Changes to a nanobody directed at ribonuclease VapC

The target is ribonuclease VapC from Acidobacteriota, possibly a single domain of it: MAEHAEVLVDSSVWVDYFNGEDEAVERLNFLIHGARILVCGQIRQEVLQGSRDEKAFAKVEKQMALWESIPEEPADFTEAAHLFARLRWKGMTIPPSDCLIAAVAIRKNLLLYTSDADFDEIPRLRRYKP

The starting nanobody, numbered sequentially along its chain, is: QVQLQESGGGLVQPGGSLRLSCAASGRTDEIISMSWFRQAPGKEREFVATAPYDGDRTFYADSVQGRFTVSRDNAKNTVYLQMNSLKPEDTAVYYCAILMVIDPFDFERYWGQGTQVTVSS

Backbone model:
């Protein structure tokens, strides 16, 4: 089903991959051979900011640059604000950065591949199931 | 370790067609995908189309969707780009690229030398 997918790969998956987690390595390697892999600016920041030193930062930056970028647009920030507010009105608090990633995925009709359960609460967000 | 040879560029009138090809030689058993990019004068290199290694799946930039078709001939390690309904905006140097696995956590993209496509009256 998802083999034909255009997939926005969230920072949680990239972090697990670069840490050598067996399941993440296996699943992402399978996905890259059959799908269009995308990242947005928020995901790039989240992956890079976790680097332990300058050498690690440079290596990760080079690897992340290989993947196609979907730039955030002003409408994404407005939609992220709506998502955040609507969830908060229901008594749920989801990080603003997750709302932004979700807004990009929704606008571009992408599947979001993530191991972060926060995204389960976001309506209309399509998920890649490995 | 991998050599890429593009061909098929040229001058064509608006509405016309061209077919680009790119043959990969050398070490080709680690290829993840074969892709086309383009660069117009004064612009950044941009994604056009990709043919991932697994199956018949192909992906396109929005600007070329429905006009361009990428395909692969695995026996020849060759990727093709069929370009139909060409517009002046398609004028660029077209680059073949391959994405390869170097080791489990390291990837590398290799580029061909490029072939010029010019769409004008």
């Amino acid at each position: 089903m998802a083999e034909h997918a255009e997939v926005l790969v969230d920072s949680s998956v990239w972090v697990d991959y670069f840490n050598g987690e067996d399941e993440a390595v296996e699943r992402l390697n399978f996905l890259i051979h059959g799908a269009r892999i995308l990242v947005c600016g928020q995901i790039r920041q989240e992956v890079l900011q976790g680097s332990r030193d300058e050498k690690a930062f440079a290596k990760v930056e080079k690897q992340m640059a290989l993947w196609e970028s979907i730039p955030e647009e002003p409408a994404d920030f407005t939609e992220a604000a709506h998502l955040f507010a609507r969830l908060r009105w229901k008594g749920m608090t989801i990080p603003p950065s997750d709302c932004l990633i979700a807004a990009v995925a929704i606008r571009k009709n992408l599947l979001l591949y993530t191991s972060d359960a926060d995204f389960d609460e976001i309506p209309r967000l399509r998920r890649y199931k490995p | 370790q991998v050599q890429l040879q593009e061909s098929g560029g040229g001058l064509v009138q608006p509405g016309g067609s061209l077919r680009l090809s790119c043959a990969a030689s050398g070490r080709t058993d680690e290829i993840i995908s074969m892709s086309w990019f383009r660069q117009a004068p004064g612009k950044e290199r941009e994604f056009v189309a990709t043919a991932p290694y697994d199956g018949d799946r192909t992906f396109y930039a929005d600007s070329v969707q429905g006009r361009f078709t990428v395909s692969r001939d695995n026996a020849k390690n060759t990727v093709y780009l069929q370009m139909n309904s060409l517009k002046p905006e398609d004028t660029a140097v077209y680059y073949c690229a391959i994405l390869m696995v170097i080791d489990p956590f390291d990837f590398e993209r290799y580029w061909g030398q490029g072939t010029q496509v010019t769409v004008s009256s």

All structures and effects on binding described here come from computation, and none has been measured.

The first candidate, Y53L/D54Q/F105L/E108W, ranks lower than the starting design. It alters two binder residues in CDR2 and two in CDR3, removing a negative charge from each loop. Neither design can be placed reliably on the target, so contacts cannot explain the drop. The starting sequence is retained.

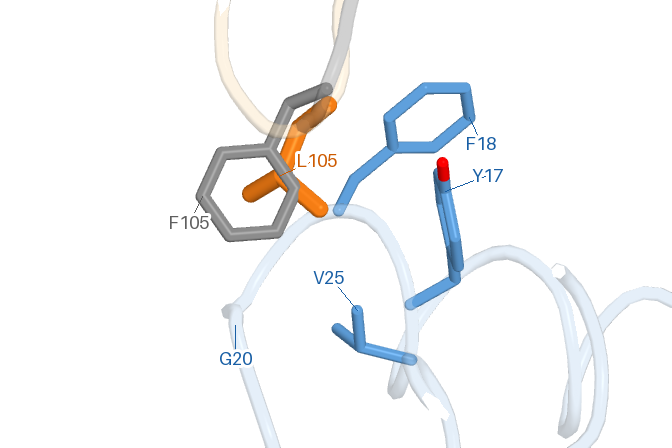
Binder change F105L beside target Y17, F18, G20 and V25, with the old side chain gray, the new one orange and target residues blue. Here and below, any dashes link polar atoms that lie close in one sampled model; only those that persist from model to model count as bonds in the text.

D106T, in CDR3, ranks higher than the start and becomes the best design so far. The binder now has a defined position, in which T106 only grazes target Q63. So marginal a contact hardly explains the gain, which may owe more to removing the aspartate or to an altered loop shape.

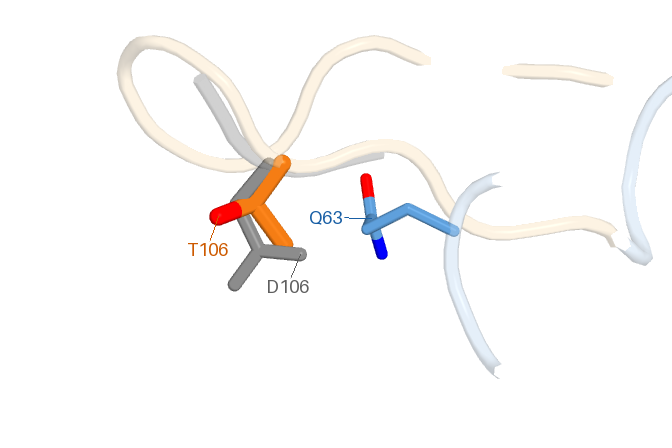
Binder change D106T near target Q63.

Adding F59I in CDR2 gives a candidate that ranks far lower. Binder F59 lies against target A5, E6, A35 and R36, and with isoleucine there the placement of the whole binder becomes uncertain. In this background, the broad aromatic ring probably supplies support that a smaller, branched side chain does not.

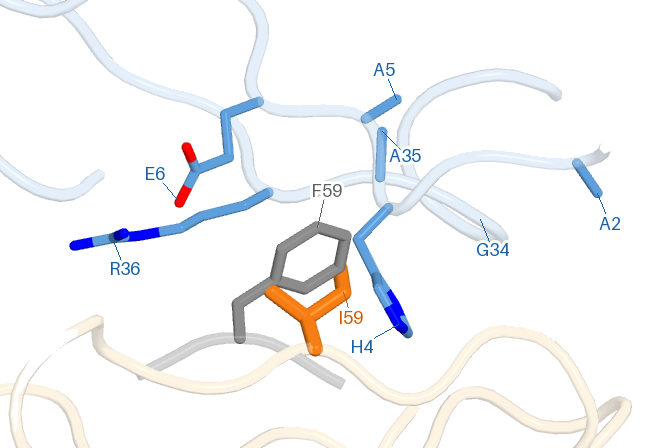
Binder change F59I among target residues including A5, E6, A35 and R36.

P52Y/F107L ranks lower than the D106T design. Before the change, binder P52 in CDR2 touches target G34. Binder F107 in CDR3 sits among target Y17, I32, L66 and W67, with its backbone hydrogen-bonded to target Q63. The candidate has no dependable binding mode. Leucine may fill this hydrophobic patch less well than a ring, but the two changes cannot be separated.

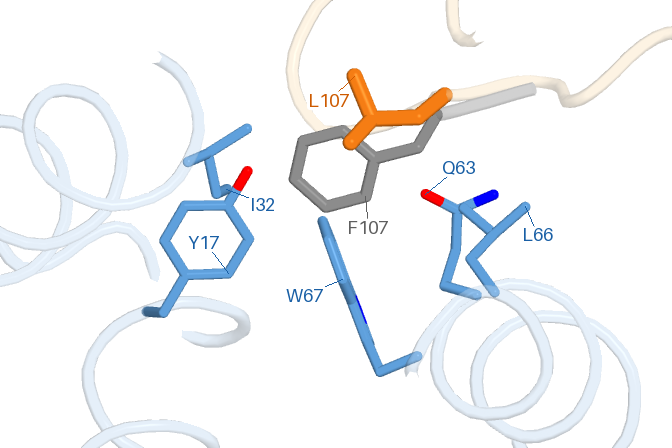
Binder change F107L with target Y17, I32, Q63, L66 and W67.

With I31L/D54K/F59A/F105W, which spans all three CDRs, the binder ranks far lower. In the best design so far, I31 brushes target H33, and D54 rests on that histidine and shares a backbone hydrogen bond with it. Binder F105 covers target Y17, G20 and V25. No clear arrangement remains afterward. Loss of the F59 ring is a plausible contributor, given the F59I result, although the charge reversal and the bulkier tryptophan could also matter.

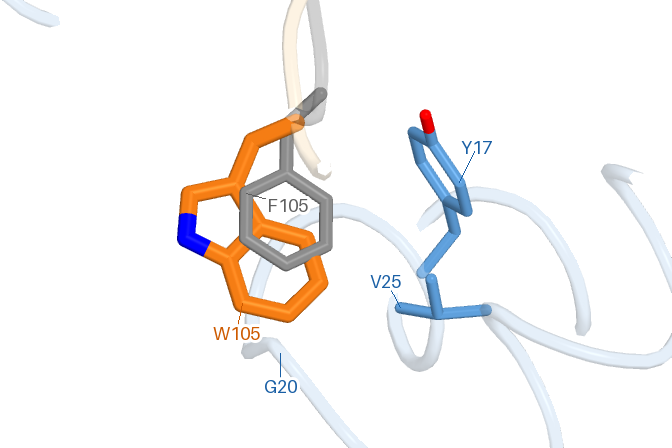
Binder change F105W next to target Y17, G20 and V25.

The CDR3 pair L99F/F105R also ranks far lower. Binder L99 normally meets target L66 and W67, while F105 lies on the largely nonpolar surface around target Y17 and V25. The altered binder cannot be positioned with confidence. Phenylalanine might crowd the first site, or arginine's charge might suit the second poorly.

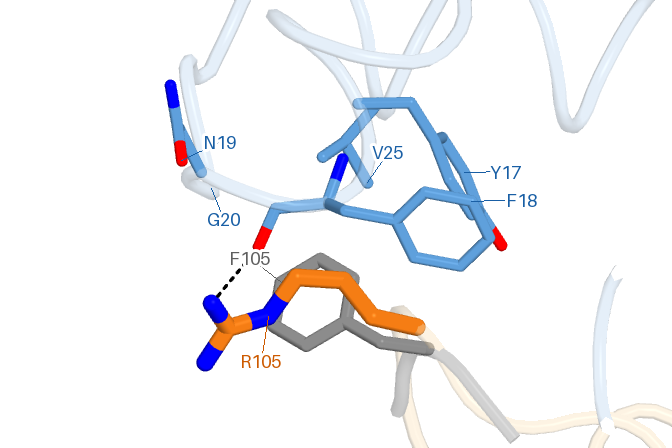
Binder change F105R with target Y17, F18, N19, G20 and V25.

I32L/D54E ranks lower, leaving D106T as the only change carried forward. Binder I32 in CDR1 contacts target I32 and H33, and binder D54 also engages H33. Both replacements preserve chemical character, yet the modelled complex becomes unreliable. Side-chain shape may matter near this target helix, though the contacts do not identify which change is responsible.

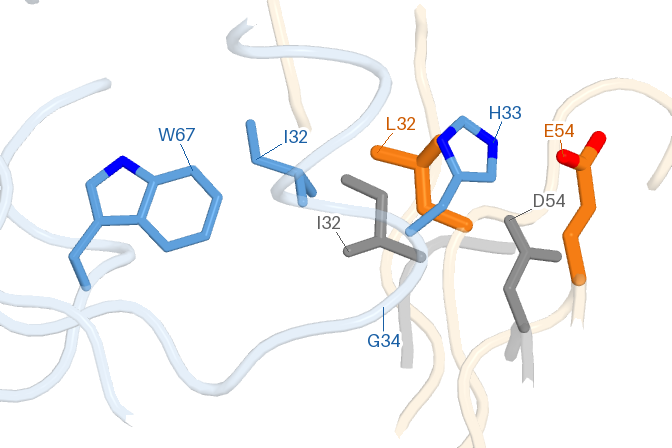
Binder changes I32L/D54E near target I32, H33, G34 and W67.

P52L/F59W, both in CDR2, ranks far higher and becomes the best design so far. Binder L52 reaches target A35 as well as G34, the proline's only partner. Binder W59 lies against target R36 and gives up the phenylalanine's contacts with A5, E6 and A35. Elsewhere, binder D54 leaves target H33, and framework residue F47 leaves target E68. With these losses, the contacts do not readily explain so large a gain. Leucine may fit the target loop better than proline, and an indole offers a broad face to arginine, but neither change is tested alone in this background.

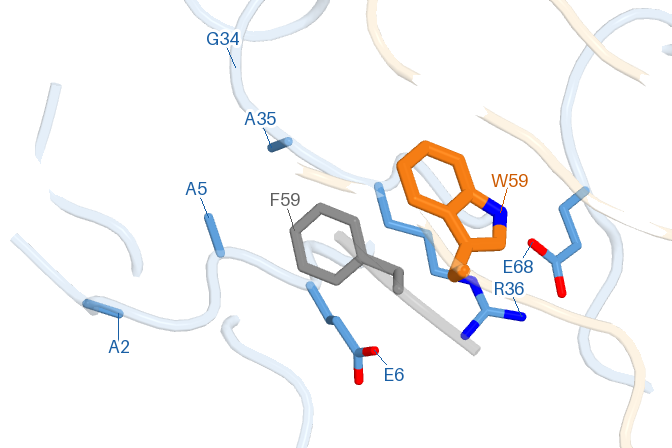
Binder change F59W with target residues including A5, E6, A35, R36 and E68.

Built on that design, L52Y/W59I/F105L/F107Y ranks higher, and all four changes are carried forward. Binder Y52 extends across target H33, G34 and A35 and hydrogen-bonds to the A35 backbone, while I59 touches target A35 and R36. Binder L105 keeps target V25, trades G20 for Y17, and bonds to Y17 through its backbone. Binder Y107 retains target I32, W67 and the backbone bond to Q63, leaves Y17, and adds hydrogen bonds to N29 and H33.

Around these changes, binder F47 gains target R36 and the binder P104 backbone bonds to target N29. Binder I32, R57 and L99 lose contact with target I32, H4 and L66, respectively. The tyrosines plausibly help by combining ring packing with polar bonds, though the gain belongs to the set. Isoleucine at binder position 59, harmful earlier, is accommodated alongside these neighbors.

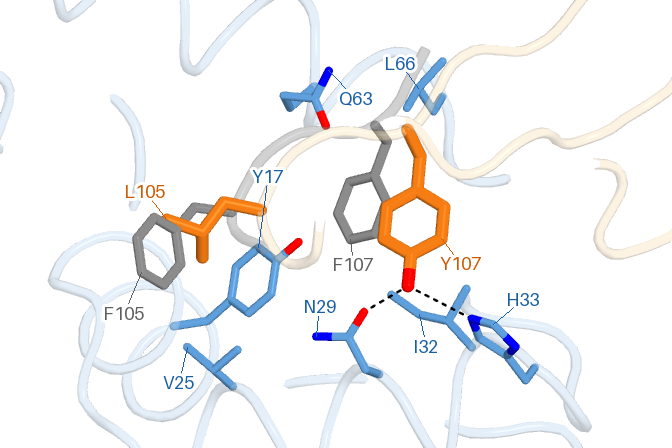
Binder changes F105L/F107Y with target Y17, V25, N29, I32, H33, Q63 and L66.

Y52V alone ranks far lower than the new best design so far. Valine only skims target H33 and G34 and makes no bond to the A35 backbone. Binder R57, also in CDR2, loses both its packing and its hydrogen bond at target G34. The short side chain seems unable to span this loop, and its effect apparently spreads to a neighbor.

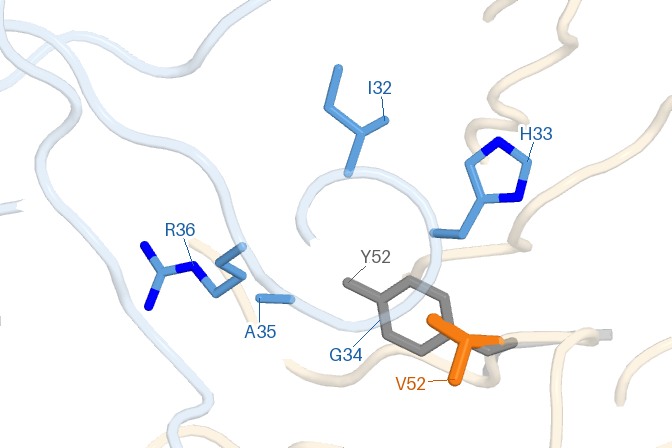
Binder change Y52V along target I32, H33, G34, A35 and R36.

The candidate carrying I32L/L105G/T106E/Y107L ranks far lower. Glycine leaves only faint contacts where binder L105 met target Y17 and V25. Binder L107 touches target L66 and W67 and keeps the backbone bond to Q63, but its side chain cannot bond to N29 or H33. Binder P104 loses its bond to target Y17, and binder F47 and I59 each lose some packing. There are gains too, including a salt bridge from binder E106 to target K59 and contact between binder L32 and target I32. These appear insufficient to offset the losses.

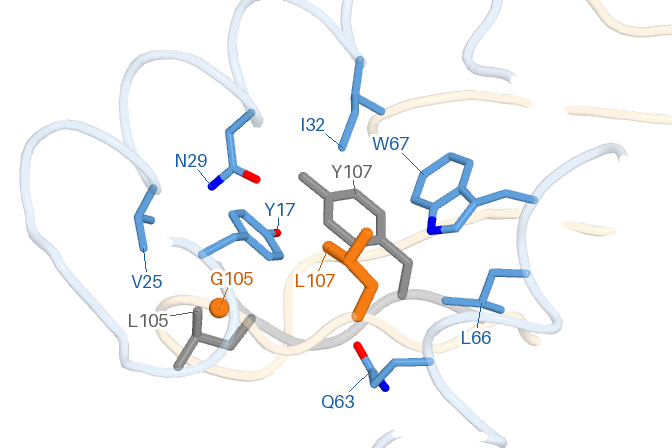
Binder changes L105G/Y107L with target Y17, V25, N29, I32, Q63, L66 and W67.

I32Y/R57H/L99H/P104S likewise ranks far lower. In the best design so far, binder R57 hydrogen-bonds to the backbone of target A2 and G34, and the P104 backbone bonds to target Y17 and N29. Binder I32 and L99 lean on target H33 and W67, respectively. The candidate's placement is uncertain, so any cause is tentative. Histidine lacks arginine's reach and is more polar than leucine, serine may loosen CDR3, and tyrosine adds bulk to CDR1.

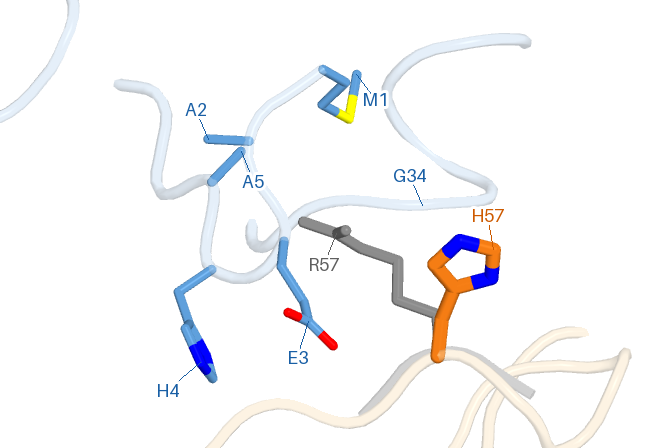
Binder change R57H, laid onto the earlier design's pose, near target M1 to A5 and G34.

L99I ranks about the same, and leucine is kept. Either side chain rests on target W67. Binder I32 gains contact with target I32, and binder Y52 adds a bond to the target R36 backbone, without a clear benefit. Position 99 seems to accept either branching pattern in an aliphatic side chain of this size.

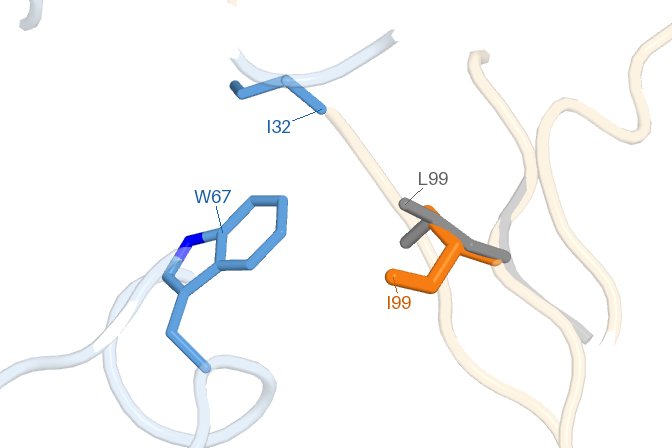
Binder change L99I beside target I32 and W67.

R57S/P104D/L105G/Y107L ranks far lower than the best design so far. Binder S57, D104 and G105 make no lasting contact, so the bonds from those positions to target A2, G34, Y17 and N29 disappear. Binder L107 still meets target I32, L66 and W67, but without the tyrosine's hydrogen bonds, and the binder shifts on the target. Removing anchors from both CDR2 and CDR3 probably accounts for the movement.

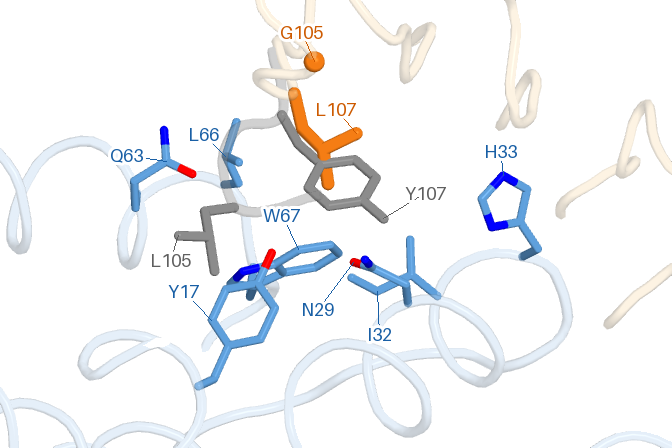
Binder changes L105G/Y107L with target Y17, N29, I32, H33, Q63, L66 and W67.

Y52L, which restores an earlier residue, ranks lower. Leucine touches only target G34, giving up H33, A35 and the backbone hydrogen bond, while binder I59 picks up target E6. This single change shows that tyrosine is preferred in this background. The penalty is smaller than with valine, consistent with leucine's longer reach preserving part of the fit.

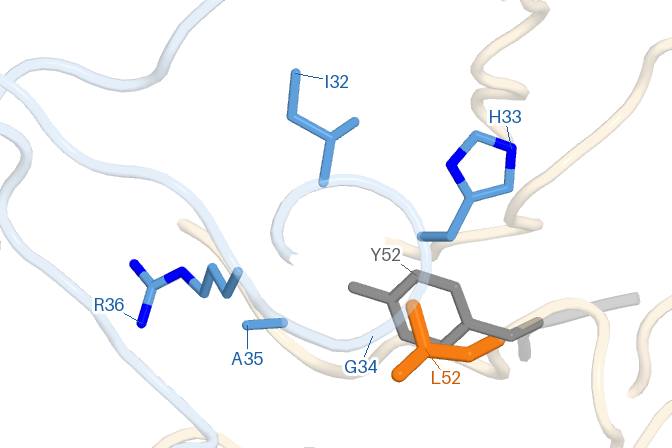
Binder change Y52L along target I32, H33, G34, A35 and R36.

The best design overall carries P52Y/F59I/F105L/D106T/F107Y. It ranks far higher than the start and has a confidently predicted interface. Its sequence is: QVQLQESGGGLVQPGGSLRLSCAASGRTDEIISMSWFRQAPGKEREFVATAYYDGDRTIYADSVQGRFTVSRDNAKNTVYLQMNSLKPEDTAVYYCAILMVIDPLTYERYWGQGTQVTVSS

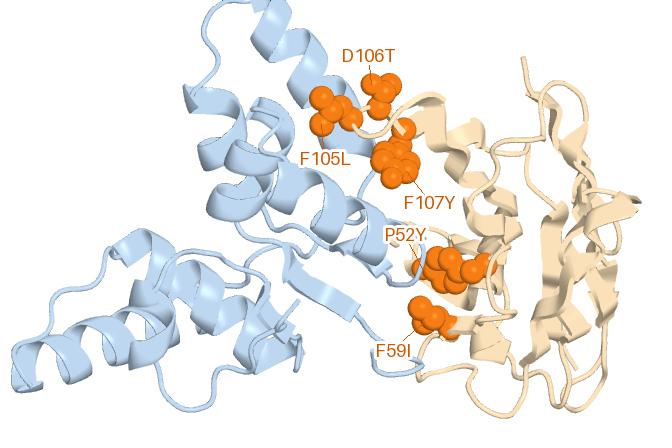
The whole final complex, with the target pale blue, the binder pale orange and side chains that differ from the start as orange spheres.

The predictions favor a binder that holds the target's N29 to R36 segment with two tyrosines. Binder Y52 covers target H33 to A35 and bonds to the backbone there, a preference supported by single changes. Binder Y107 joins packing on target I32 and W67 with bonds to N29 and H33, although its evidence comes from combined changes. Around them, the favored binder has a long hydrogen-bond donor at 57, leucine or isoleucine at 99, proline at 104, a hydrophobic side chain at 105 facing target Y17 and V25, and threonine over aspartate at 106. Position 59 takes a hydrophobic residue against target R36, with the best choice depending on its neighbors. Binder I32 on target H33, framework F37 and F47 on target E68, and binder R109 bonded to the target L66 backbone complete the interface.

The predictions disfavor valine or leucine in place of binder Y52. They also disfavor combinations that put leucine at 107, put glycine or arginine at 105, or replace R57 and P104. In these candidates, a new salt bridge or extra packing does not rescue predicted binding once the central contacts are lost.